The binder, a nanobody, covers a surface of helices, strands and loops on an HTH arsR-type domain-containing protein from a Thermoprotei archaeon. All structures and binding effects here are computed predictions, not experimental findings.

Target: MEMLEWSLLTRPCFWKIIRVLVRENEVNISHLLHATGLNYTVLRKCLRDMENAGIVKVYRIARLRVVVLNWRHYTIPALYDLVKAIDGRLKVSESGSEGEEGSLFRQV

Starting design: QVQLVESGGGLVQPGGRLRLSCAASGFTSAPNSYQWYRQSPGTERELVAAIYRKFGITDYGDSVKGRFTISRDNAKTTVYLEMNSLKPEDTATYYCSATQGFNQYWGRGTQVTVSS

Numbering is sequential along each chain, not by an antibody scheme. Each step makes a substitution in the incumbent, the best binder so far, and is compared with it.

Problem: D59E: keep or toss, going by predicted binding?

Solution: Toss; predicted binding worsens. In CDR2, D59 rests against target K57 and forms a salt bridge with it. Glutamate instead contacts and hydrogen-bonds to target Y59, while binder Q104 picks up target W71. The charge is the same, so the extra length probably spoils the pairing with lysine.

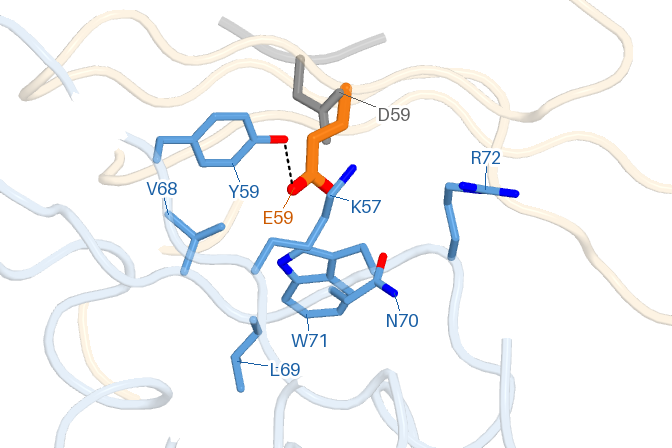
D59E near target K57 and Y59, with the old side chain gray, the new one orange and target residues blue. Here and below, any dashes link polar atoms that lie close in one sampled model; the text goes by what most predictions agree on, which may be fewer bonds.

Problem: Is predicted binding gained or reduced with T99F?

Solution: Gained. In CDR3, T99 hydrogen-bonds to target N25, whereas phenylalanine lies against target W71 and Y80. Nesting among aromatic rings seems worth more than that bond and the contact that framework L47 loses with target R72. This design becomes the incumbent.

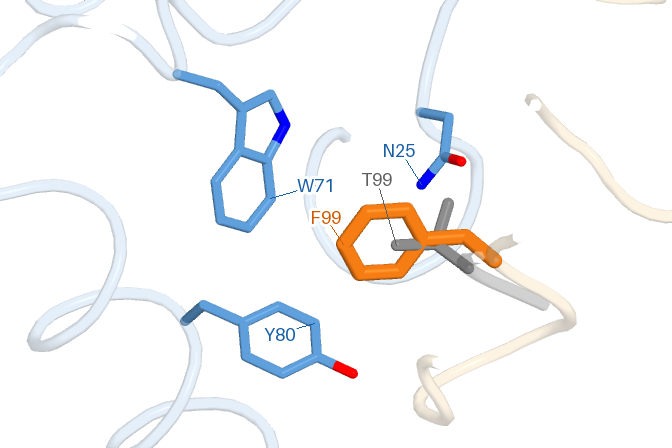
T99F with target N25, W71 and Y80.

Problem: Which direction does the modelled affinity move with F55V?

Solution: Sharply downward. The CDR2 ring of F55 spreads across target E26, V27, N28, L64 and V66. Valine keeps the backbone hydrogen bond to E26 but packs only against target I61, and binder R53 loses its own backbone bond to E26. Valine is probably too small to span this patch.

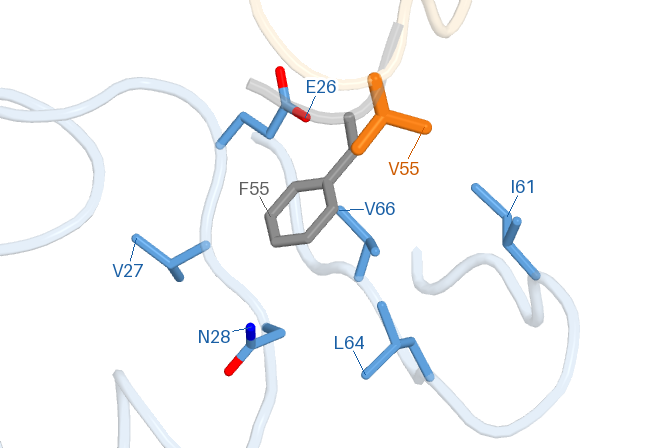
F55V among target E26, V27, N28, I61, L64 and V66.

Problem: Is K54R likely to be harmful to predicted binding?

Solution: No, likely neutral. K54 in CDR2 leans on target E26 and bonds to it through the backbone. Arginine retains that bond, adds hydrogen bonding to the E26 backbone and forms a salt bridge with target E24. These additions bring no clear benefit, perhaps because water competes for them, and lysine stays.

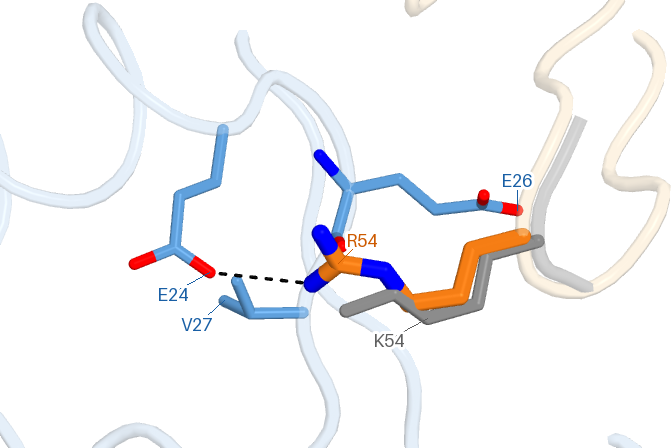
K54R beside target E24, E26 and V27.

Problem: Is Y105F bad news for predicted binding?

Solution: No, it is neutral news. Neither tyrosine nor phenylalanine makes lasting contact with the target from this CDR3 position, so the hydroxyl appears to matter little. The incumbent stands.

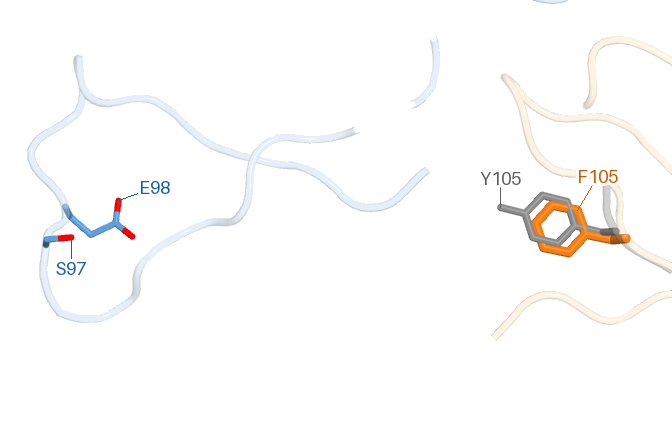
Y105F with target S97 and E98.

Problem: Is the computed binding increased, decreased or unchanged by N103D?

Solution: Essentially unchanged. The hydrogen bond from N103 in CDR3 to target K84 becomes a salt bridge. The cost of stripping water from a charged group may offset the added attraction. Asparagine is retained.

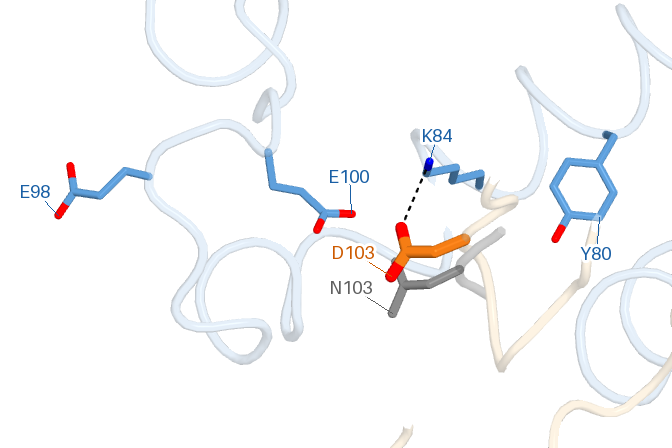
N103D near target Y80, K84, E98 and E100.

Problem: I57K: keep or toss, as far as predicted binding goes?

Solution: Toss; predicted binding is far worse. I57 in CDR2 sits on a hydrophobic patch formed by target Y59, I61 and V66. With lysine, the binder has no reliable modelled placement, plausibly because a charge is costly to bury there.

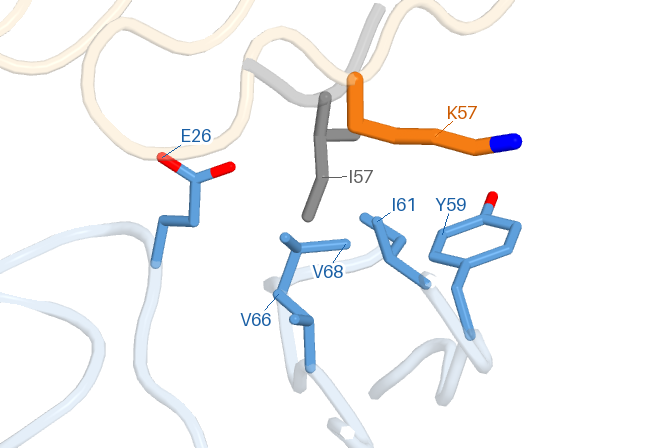
I57K with target Y59, I61, V66 and V68.

Problem: Is expected binding gained or reduced with F55P?

Solution: Greatly reduced, and phenylalanine stays. The complex cannot be modelled with confidence, so the new contacts are unknown. Proline removes the broad ring that covers target E26 to N28, L64 and V66, and its rigid backbone may also distort CDR2.

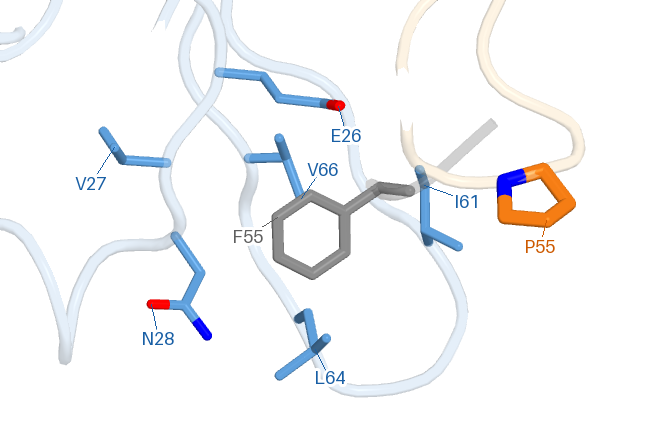
F55P laid onto the earlier design's pose, near target E26, L64 and V66.

Problem: Which way does the predicted affinity move with F55L?

Solution: Steeply downward. Like valine, leucine keeps the backbone bond to target E26 but trades the ring's wide coverage for target I61. Binder R53 again loses its bond to E26, and a new hydrogen bond from binder Y52 to the backbone of target L69 does not compensate. Hydrophobicity alone appears insufficient, so F55 remains.

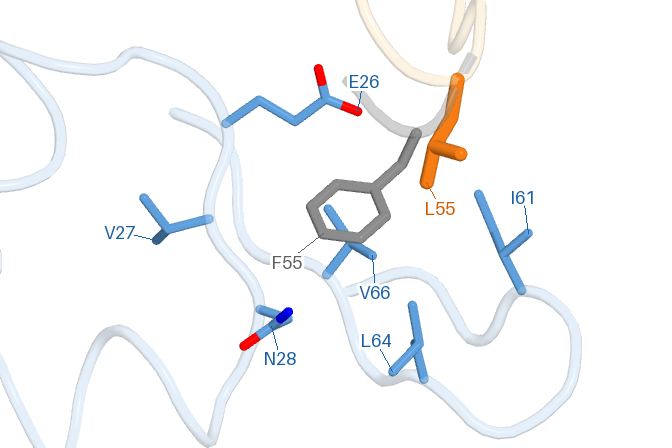
F55L among target E26, N28, I61, L64 and V66.

Problem: Is F55Q likely to harm binding in the model?

Solution: Yes, likely harmful, though less so than valine, leucine or proline. The binder shifts, and glutamine touches target E26 and I61, keeping the backbone bond but leaving V27, N28, L64 and V66. Binder L47 and Y52 gain contacts with target R72 and L69, respectively. Staying packed against E26 may soften the loss, but the incumbent holds.

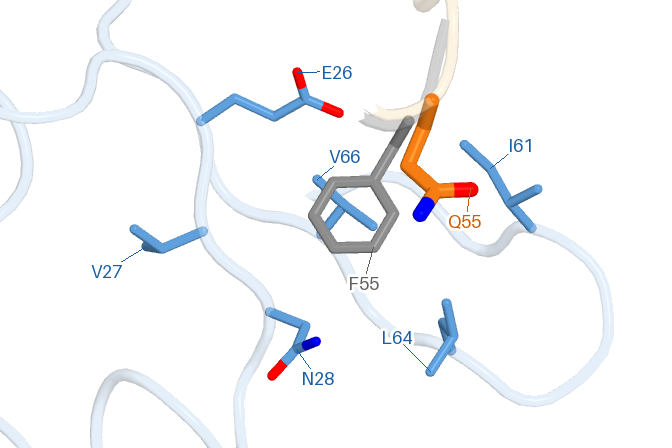
F55Q with target E26, V27, I61, L64 and V66.

Problem: Does Q104F spell bad news for predicted binding?

Solution: No, good news: predicted binding rises. Q104 in CDR3 only grazes target Y80, while phenylalanine settles against both Y80 and W71. The pose shifts, and framework L47 and V48 form backbone hydrogen bonds to target R72. Binder D62 loses its salt bridge to R72, binder F99 leaves W71, and binder D59 no longer packs against target K57. The aromatic contact and the new seating may both contribute. This design takes over as the incumbent.

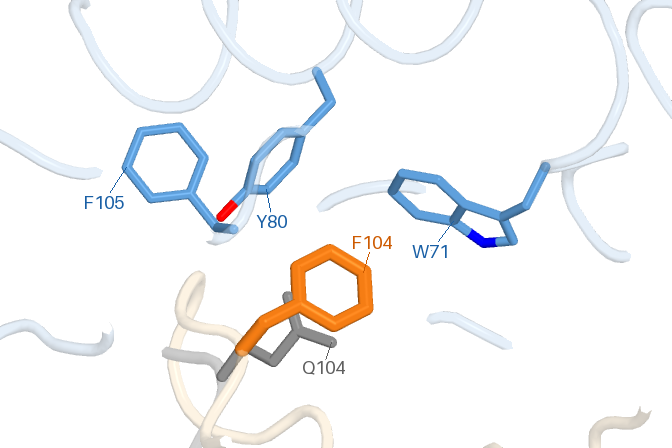
Q104F with target W71, Y80 and F105.

Problem: With F104 in place, is predicted binding increased, decreased or unchanged by F55V?

Solution: Greatly decreased. The incumbent's F55 still covers the same patch, and this time valine yields no trustworthy pose. The additional ring in CDR3 apparently cannot replace the one in CDR2, which is kept.

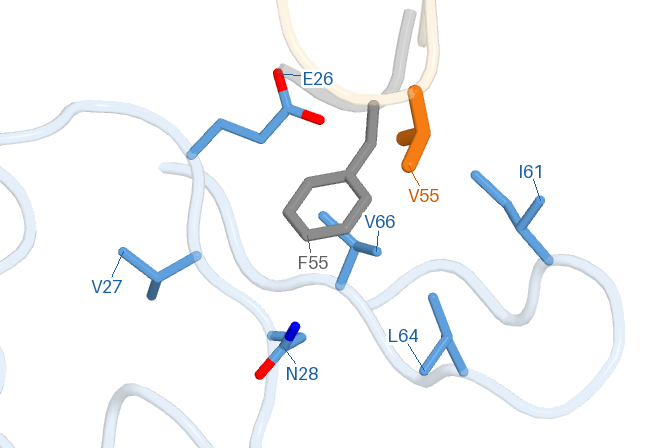
F55V near target E26, V27, N28, L64 and V66.

Problem: K54R on this incumbent: keep or toss, by predicted binding?

Solution: Either; predicted binding is about the same, so lysine stays. Arginine preserves the backbone bond to target E26, without lysine's packing or a salt bridge to target E24. Both trials of arginine suggest that the backbone matters more here than the choice of basic side chain.

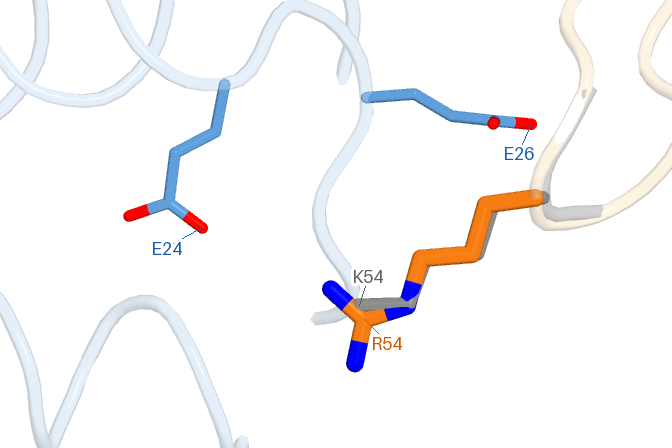
K54R beside target E24 and E26.

Problem: Is modelled binding gained or reduced with I57R?

Solution: Heavily reduced, and the substitution is dropped. I57 now rests on target Y59 and V66, and arginine, like lysine, leaves the binder's placement uncertain. A long, positively charged side chain seems ill suited to this nonpolar surface.

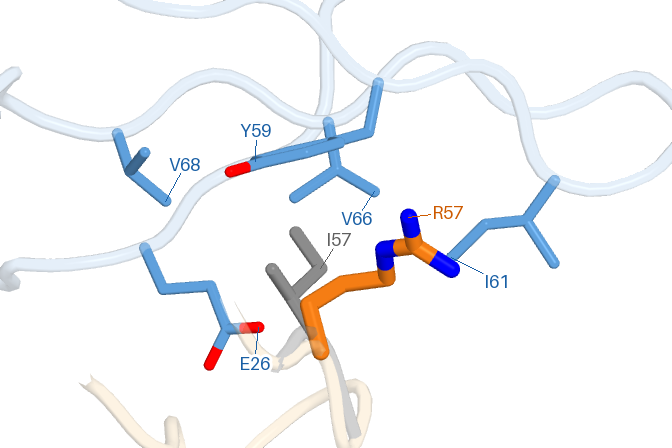
I57R with target Y59, I61, V66 and V68.

Problem: In which direction does the computed affinity move with S33E?

Solution: Far downward, so serine stays. S33 in CDR1 hydrogen-bonds to target N25, whereas glutamate merely brushes N25 and W71. Binder F99 regains target W71, but L47 loses it, and the framework's backbone bonds to target R72 disappear. The larger side chain may unseat the binder.

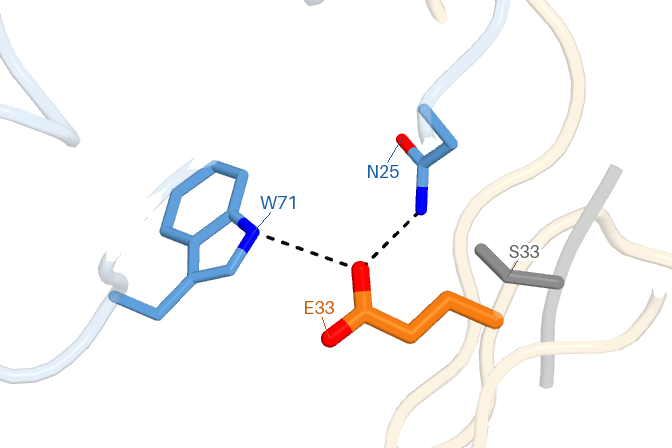
S33E with target N25 and W71.

Problem: Is F99T likely to be harmful to predicted binding?

Solution: Yes, likely harmful. F99 lies against target N25 and Y80. Threonine recovers its hydrogen bond to N25 and touches W71 and Y80, and binder Q35 and Y52 gain contacts too. However, the framework's backbone bonds to target R72 vanish, and binder F55 leaves target V27. The ring's bulk probably helps maintain the fit even alongside F104, and it is retained.

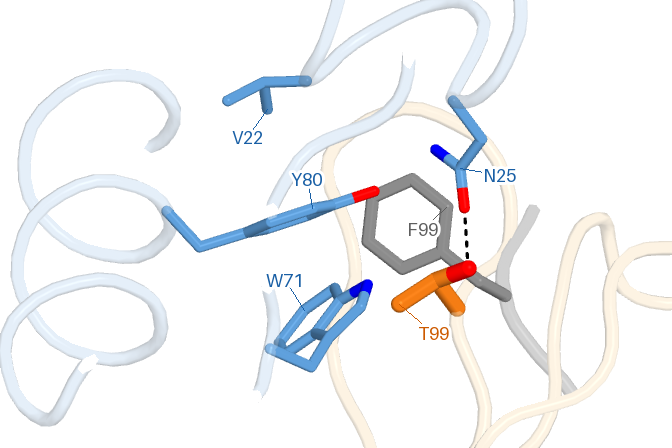
F99T among target V22, N25, W71 and Y80.

Problem: Is S33N bad news for expected binding?

Solution: Yes, expected binding suffers badly. Asparagine keeps serine's hydrogen bond to target N25, yet binder L47, V48 and D59 lose their bonds to target R72. Binder D62 pairs with R72 instead, and binder D59 and Y95 pack against target K57 and V108, respectively. The local contact does not explain the drop, but together with glutamate it suggests that only a small side chain fits. Serine is kept.

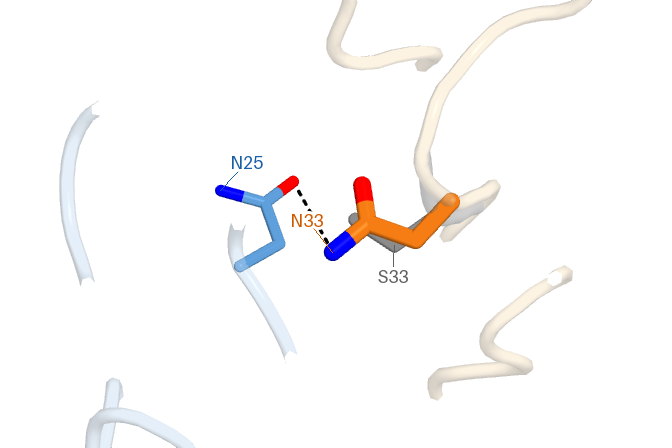
S33N beside target N25.

The best design overall carries T99F+Q104F. It has a confidently modelled interface and is predicted to bind far better than the starting design.

Final design: QVQLVESGGGLVQPGGRLRLSCAASGFTSAPNSYQWYRQSPGTERELVAAIYRKFGITDYGDSVKGRFTISRDNAKTTVYLEMNSLKPEDTATYYCSAFQGFNFYWGRGTQVTVSS

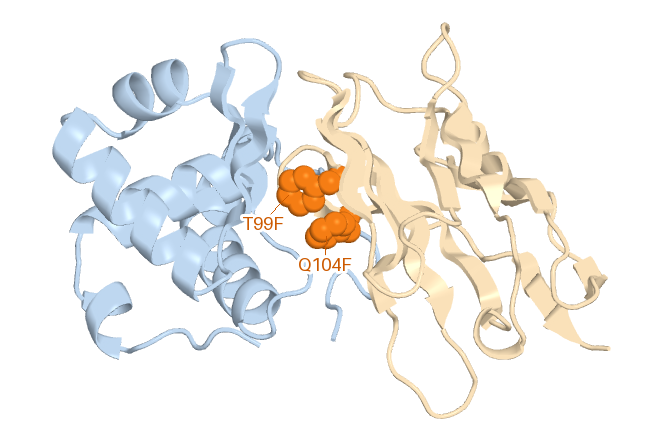
The final complex, with the target pale blue, the binder pale orange and the side chains that differ from the start as orange spheres.

For this target, the predictions favor aromatic rings in two places. Binder F55 spans target E26 to N28, L64 and V66, and every replacement tried fares worse. Binder F99 and F104 gather around target Y80, with F104 also reaching W71. Binder F102 lies against the nearby helices, though it is never varied.

Around these rings, the predictions favor hydrophobic isoleucine at binder position 57, a small serine at 33 to bond with target N25, and the short aspartate at 59 to pair with target K57. Backbone bonds from CDR2 to target E26 and from the framework to target R72 complete the modelled interface. Binder positions 54, 103 and 105 tolerate the conservative substitutions tried, but the added salt bridges at 54 and 103 bring no clear gain. The changes the predictions count against are losing the ring at 55 or 99, placing a positive charge at 57, and enlarging the side chain at 33 or 59.